# Reading a minibinder's interface with an HPt domain, mutant by mutant

The target is an HPt domain-containing protein from Micrococcaceae.

Target sequence: MNADPVGVDPAVLSRLRLELDDDEGWFLFLRNFLNHLPRRIDKLRRGLAGADYEVSMDAVLSLKISCQMVGAERLAAMALQLQQSLLVGPDGGLCEIPGLEQVLGEISVLAGETAFVLEARVAQER

Starting binder sequence: SVEFEVKEYLEKIKESNFKDLKVFKDLRLFFLKHGITFQQLLELIKKFKFNATKYFFEIGEKF

Folding the sequences together gives this model.
Amino acid sequence: MNADPVGVDPAVLSRLRLELDDDEGWFLFLRNFLNHLPRRIDKLRRGLAGADYEVSMDAVLSLKISCQMVGAERLAAMALQLQQSLLVGPDGGLCEIPGLEQVLGEISVLAGETAFVLEARVAQER
Amino acid sequence: SVEFEVKEYLEKIKESNFKDLKVFKDLRLFFLKHGITFQQLLELIKKFKFNATKYFFEIGEKF
């Protein structure tokens, strides 16, 4: 079994298409996902930069679930891994996360690759 | 049960005409607590005969 390097699961995309009313709905949903993805990552960066547990958790859960909806499995897995690193500090803030800038960089790179694959899949399916 | 609690969240969302963002956040947190995947949610939406297309778009927008 060869995993997609980006980890976009075509079975999830096909199930999504079956659940939406028509091809217009499928394209619109994927377009909306792609439009929201930078905002979700930006909110995550801001929450983490501010050591804000609530904002960071909200953002990482939003990223994880939206990725699951479109089958972006590797990006969802990275979001889950980061989610599991979020710990409340003694003052109610956020505990330090080792290698945070590296993790955020990897998330940003994978997000771009995920967007490219999804855009290519949308073009292929027209 | 977990399924019944999800149903109650979905009913509250519908009753608010999809405008109560707190219920969406509460449902998202419920997913975290119980390890519910989106695919499992979609199956429950269909099982309980909610409008799957409408909920799918609203969840994608508001989660």

All structures and outcomes here are model predictions, and none has been tested in an experiment.

## 1. E43D

Does E43D strengthen or weaken binding relative to the starting binder, our first reference?

Prediction: Neither; binding stays about the same.

Glu43, on binder helix 3, only grazes target Arg15. The shorter aspartate keeps the charge but makes no lasting contact, so there seems to be little to lose. The reference stays.

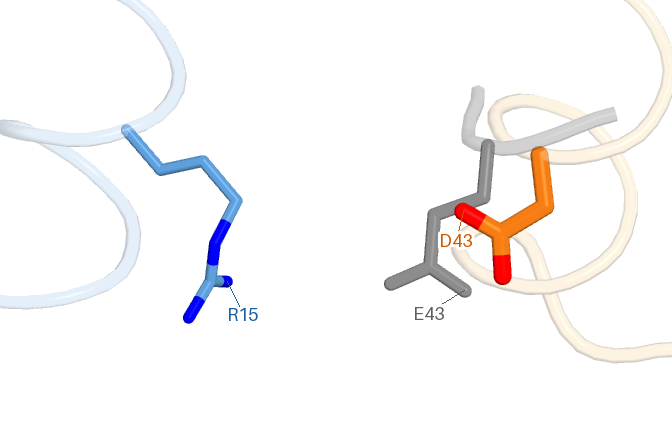
E43D near target Arg15, with the old side chain in gray, the new one in orange and the target in blue. Throughout, dashed lines are the polar contacts of just the one model drawn; a bond that most other predictions lack is treated as absent in the text.

## 2. L32M/I59G

Does L32M/I59G leave binding better or worse than the reference?

Prediction: Worse.

In the reference, Leu32 on helix 2 rests against target Leu61, and Ile59 on helix 4 against target Met69. The mutant cannot be placed reliably on the target. Glycine removes a hydrophobic side chain and may loosen helix 4, but neither change is tested alone.

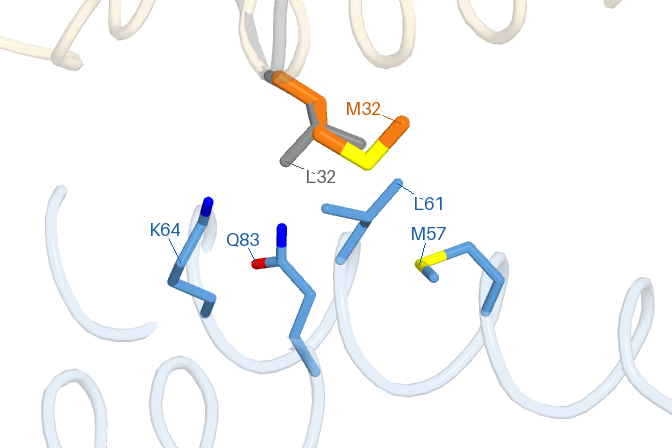
L32M with target Met57, Leu61, Lys64 and Gln83.

## 3. F56D

Would F56D make the binder stick better?

Prediction: No, it makes binding worse.

Phe56, on binder helix 4, sits among target Leu16, Leu20, Phe29 and Met69. With aspartate, no dependable binding arrangement emerges. The likely reason is that a charged group must shed water to enter this oily patch and finds no partner there.

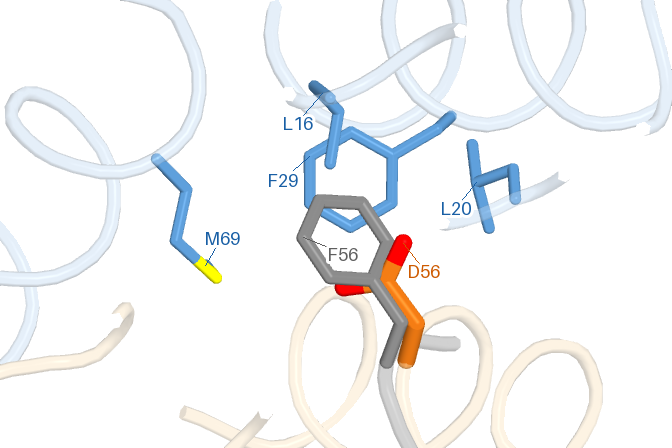
F56D among target Leu16, Leu20, Phe29 and Met69.

## 4. T53K

Does T53K retain, exceed or fall short of the reference's binding?

Prediction: It exceeds it by a wide margin.

Thr53, on binder helix 4, hardly reaches target Glu19, Leu20 and Asp21. Lysine lies against target Leu20 and forms a salt bridge with Asp22 in a target loop. Its long hydrocarbon stem and positive tip appear well matched to a leucine flanked by acids. This mutant becomes the reference.

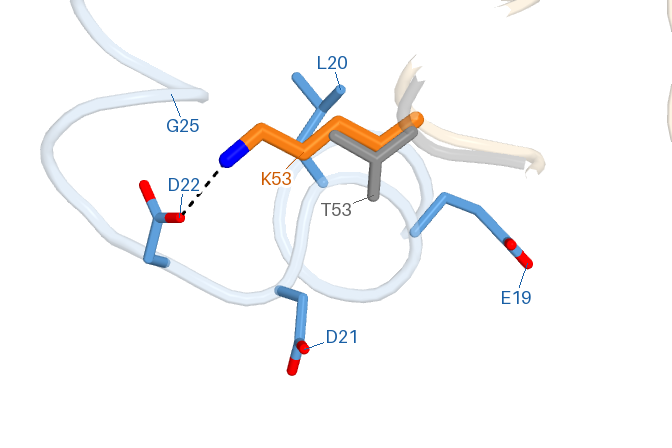
T53K beside target Glu19, Leu20, Asp21, Asp22 and Gly25.

## 5. L32K/Q39V

Is L32K/Q39V a weaker or stronger partner for the target?

Prediction: Weaker, it appears.

Binder Leu32 has no stable contact in this reference, whereas Lys32 meets target Met57 and Leu61. Binder Lys25 also gains a salt bridge to target Glu54. However, valine on helix 3 cannot keep Gln39's hydrogen bond to target Arg15, and binder Arg28 loses its bond to target Ser62. These losses may outweigh the gains, though the two changes cannot be separated.

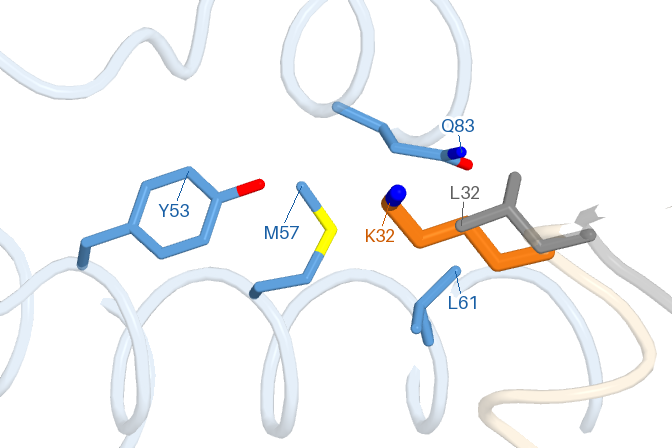
L32K with target Tyr53, Met57, Leu61 and Gln83.

## 6. R28W

Is R28W expected to strengthen or weaken binding?

Prediction: It weakens binding greatly.

Arg28, on binder helix 2, forms a salt bridge with target Asp58, hydrogen-bonds to Ser62 and lies along Leu61 and Ile65. Tryptophan keeps only the Ile65 contact. Elsewhere, binder Glu61 lets go of target His36, and binder Phe63 shifts from target Ile65 toward Ser62 and Arg40. A new salt bridge from binder Glu43 to target Arg15 apparently cannot compensate.

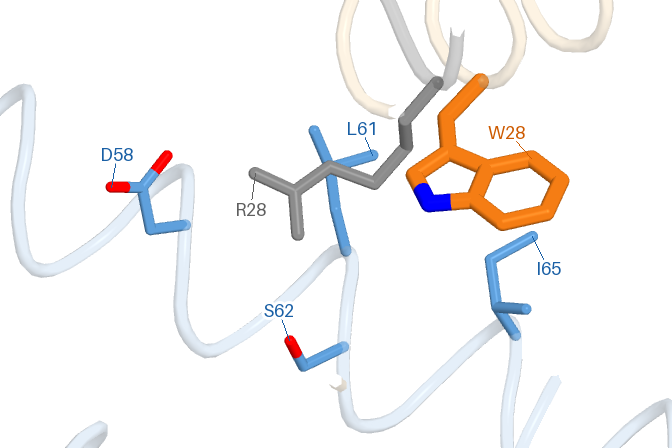
R28W facing target Asp58, Leu61, Ser62 and Ile65.

## 7. I59F

Is binding better or worse with I59F?

Prediction: Worse.

Both side chains touch target Met69, so the ring finds no new partner. Meanwhile, binder Arg28 loses its hydrogen bond to target Ser62, which suggests that extra bulk on helix 4 disturbs the fit elsewhere.

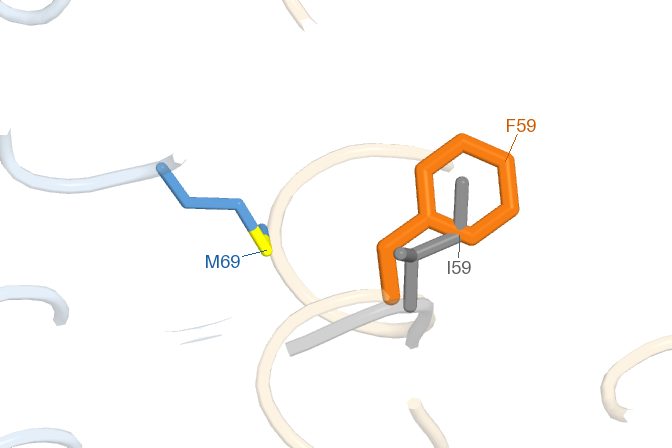
I59F against target Met69.

## 8. R28Y

Does R28Y help the binder hold on to the target?

Prediction: No, it makes binding far worse.

No trustworthy complex emerges to compare with binder Arg28's hold on target Asp58, Leu61, Ser62 and Ile65. Both aromatic replacements fare badly, suggesting that this site prefers a flexible, positive side chain.

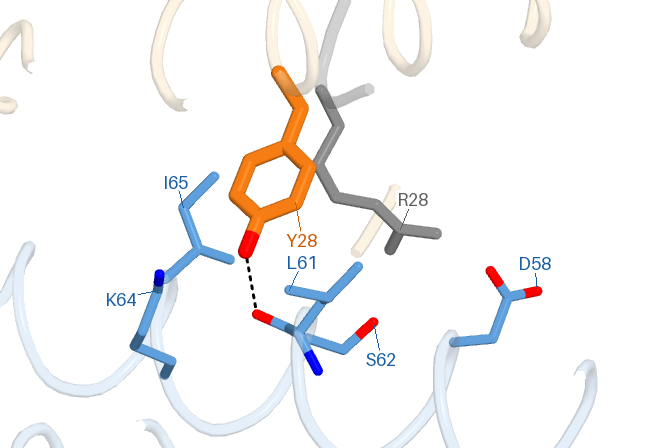
R28Y with target Asp58, Leu61, Ser62, Lys64 and Ile65.

## 9. Q39M

Does Q39M match, surpass or trail the reference's binding?

Prediction: It roughly matches it.

On binder helix 3, methionine trades glutamine's hydrogen bond to target Arg15 for packing against target Val12 and Arg15. Binder Glu43 also pairs with that arginine. The exchange looks even, and the change is not kept.

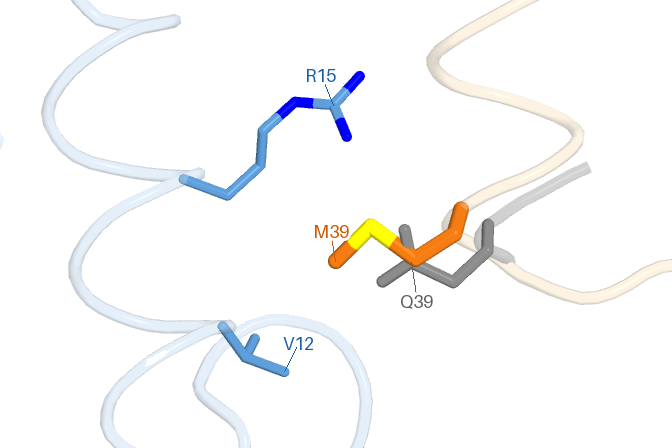
Q39M beside target Val12 and Arg15.

## 10. F56I

Does F56I make a weaker or stronger partner?

Prediction: Stronger, it appears.

In this reference, binder Phe56 contacts target Leu16, Glu19 and Leu20. Isoleucine keeps these and adds target Phe29. Unlike aspartate it is hydrophobic, and its compact shape may seat better than the ring. Binder Phe38 gains a backbone hydrogen bond to target Gln68, and binder Glu43 a salt bridge to target Arg15, although binder Lys46 now sits near that arginine's like charge. F56I is carried forward.

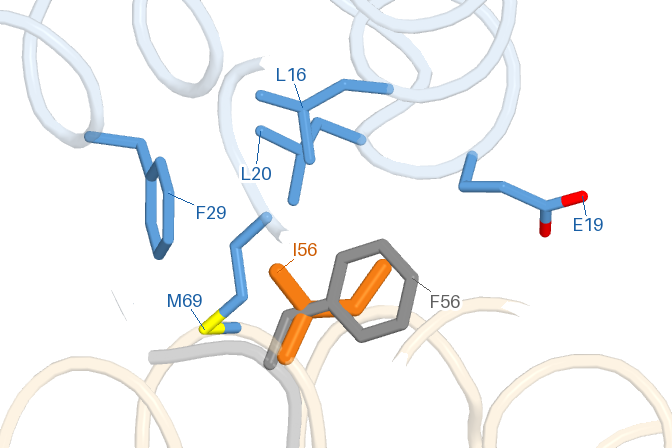
F56I among target Leu16, Glu19, Leu20, Phe29 and Met69.

## 11. L32G

Should we expect L32G to strengthen or weaken binding?

Prediction: It strengthens binding.

Binder Leu32 now leans on target Leu61 and Gln83, which glycine only brushes. Binder Phe31 takes over from Arg28 against target Ile65. Removing the side chain may let helix 2 settle differently, but the contacts do not clearly explain the gain. L32G joins the reference.

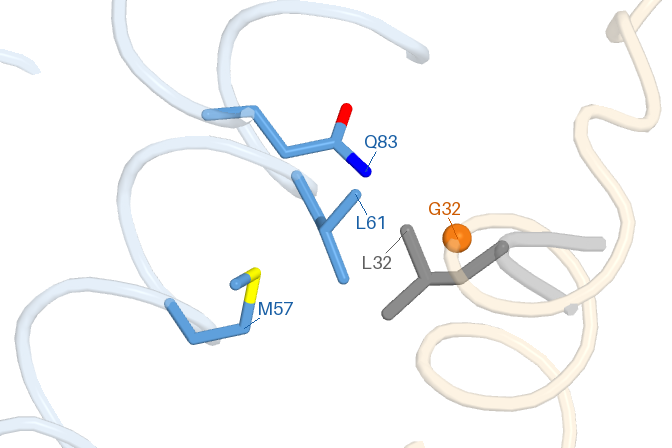
L32G near target Met57, Leu61 and Gln83.

## 12. T37S

Does T37S leave binding better or worse?

Prediction: Neither; binding looks about equal.

In this binder loop, threonine and serine both just skim target Gln68. The lost methyl group seems to matter little, and threonine stays.

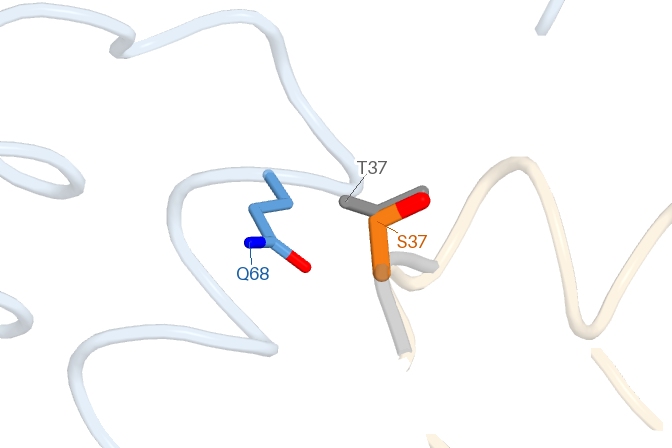
T37S beside target Gln68.

## 13. G60W

Would G60W make the binder stick better?

Prediction: No, binding becomes much worse.

On binder helix 4, tryptophan preserves Gly60's backbone hydrogen bond to target Arg40 and adds packing against target Ile65 and Met69. But binder Phe31 gives way to Arg28 at target Ile65. Binder Lys53 loses its hydrogen bond to the backbone of target Leu20, while target Glu19 exchanges packing with binder Lys46 for contacts with Lys53 and Phe57. The large ring probably wedges the interface out of its preferred fit.

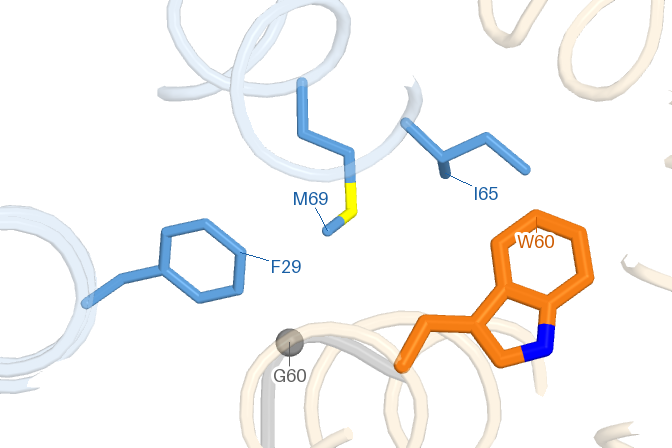
G60W with target Phe29, Ile65 and Met69.

## 14. E61D

Does E61D retain, exceed or fall short of the reference's binding?

Prediction: It retains it.

Glu61, on binder helix 4, hydrogen-bonds to target Asn32 and His36 and rests against the histidine. Aspartate scarcely reaches target His36 and Arg40. The lost bonds may be worth little because water can replace them. The reference keeps glutamate.

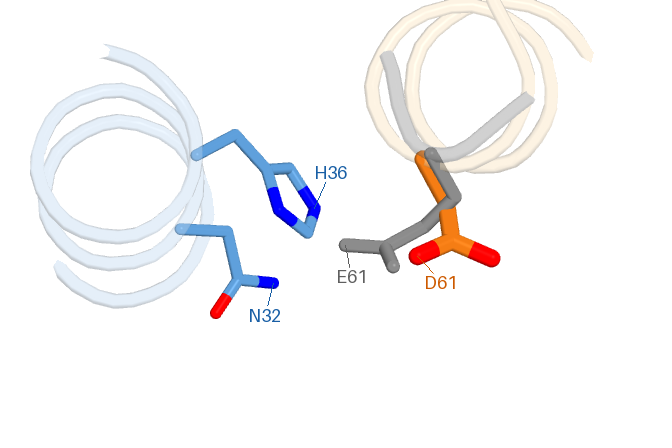
E61D near target Asn32 and His36.

## 15. F31I/F38I

Is F31I/F38I a weaker or stronger partner?

Prediction: Apparently neither.

On binder helix 2, Ile31 covers target Ile65 as phenylalanine does. On helix 3, Ile38 loses the backbone hydrogen bond to target Gln68 but touches target Ile65 and Gln68 as well as Met69. Binder Arg28 regains target Ile65 while nearing the positive target Lys43, and binder Ile56 loses target Leu16. Gains and losses seem to cancel, and neither change is kept.

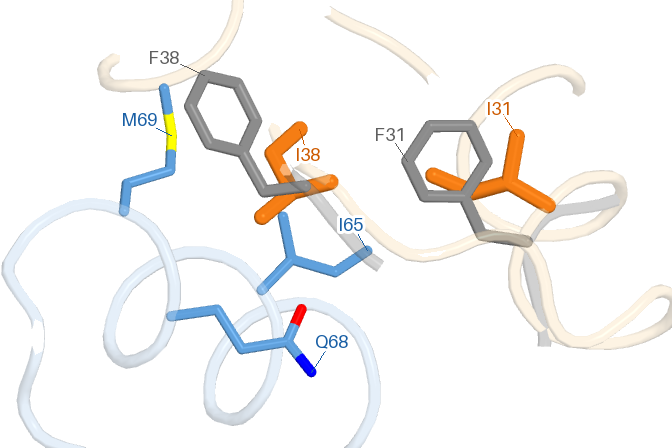
F31I and F38I with target Ile65, Gln68 and Met69.

## 16. F57M

Does F57M strengthen or weaken binding?

Prediction: Neither; binding stays roughly level.

Phe57, on binder helix 4, spans target Leu20, Gly25, Leu28 and Phe29. Methionine holds only Leu20 and Phe29, and binder Glu61 loses its hydrogen bond to target Asn32. The remaining hydrophobic packing may be enough. Phenylalanine stays.

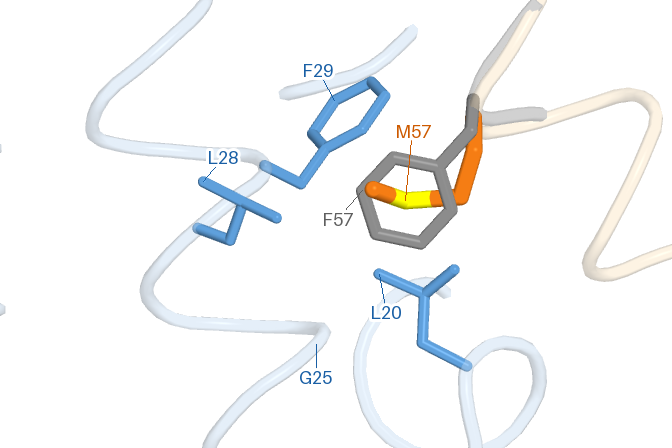
F57M among target Leu20, Gly25, Leu28 and Phe29.

## 17. R28K/F38W

Does R28K/F38W bind better or worse than the reference?

Prediction: Better.

In this reference, binder Arg28 merely lies against target Leu61 and Ser62. Lysine keeps the Leu61 contact and restores the salt bridge to target Asp58 and the hydrogen bond to Ser62. Binder Trp38 retains the backbone bond to target Gln68 and the contact with Met69, and adds packing against Gln68. Better charge pairing, broader packing or both could be responsible. Both changes are kept.

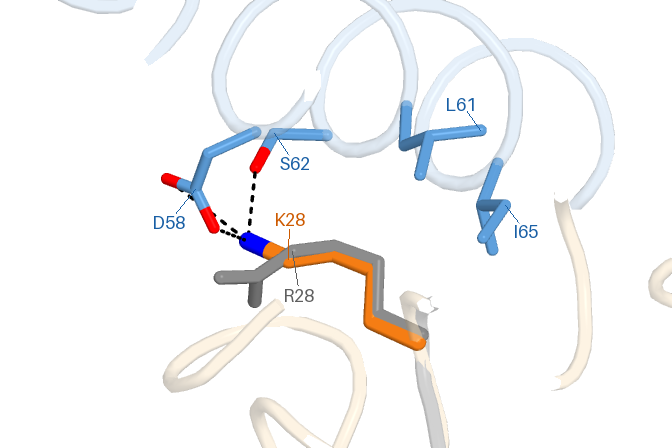
R28K facing target Asp58, Leu61, Ser62 and Ile65.

## What this target wants from a binder

The best design in the series is R28K/L32G/F38W/T53K/F56I, predicted to bind far better than the starting binder.

Final sequence: SVEFEVKEYLEKIKESNFKDLKVFKDLKLFFGKHGITWQQLLELIKKFKFNAKKYIFEIGEKF

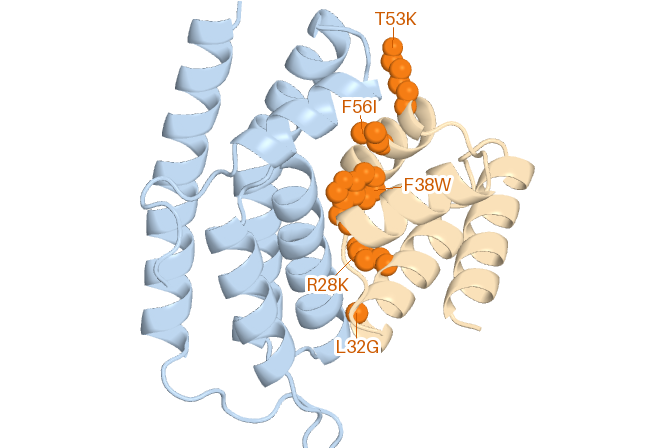
The final complex, with the target in pale blue, the binder in pale orange and side chains that differ from the start as orange spheres.

The predictions favor long, positive side chains that reach the target's acids. Binder Lys53, paired with target Asp22, gives the largest modelled gain. Position 28 suits lysine or arginine, facing target Asp58 and Ser62. Binder Glu43 and Lys46 add salt bridges to target Arg15 and Glu19, respectively.

They also favor hydrophobic side chains of a fitting size. Binder Ile56 and Phe57 cover the patch around target Leu20 and Phe29, with methionine tolerated at 57. Binder Phe31, Trp38 and Ile59 cover target Ile65 and Met69. Glycine is the preferred residue among those tried at binder positions 32 and 60, where the backbone hydrogen-bonds to target Gln83 and Arg40, respectively. Binder positions 37, 39, 43 and 61 tolerate the modest single changes tried.

The predictions argue against aromatic rings at binder position 28, an acid at 56, and extra bulk at 59 or 60. A larger side chain can add contacts of its own and still lower predicted binding, so judge each change across the whole interface.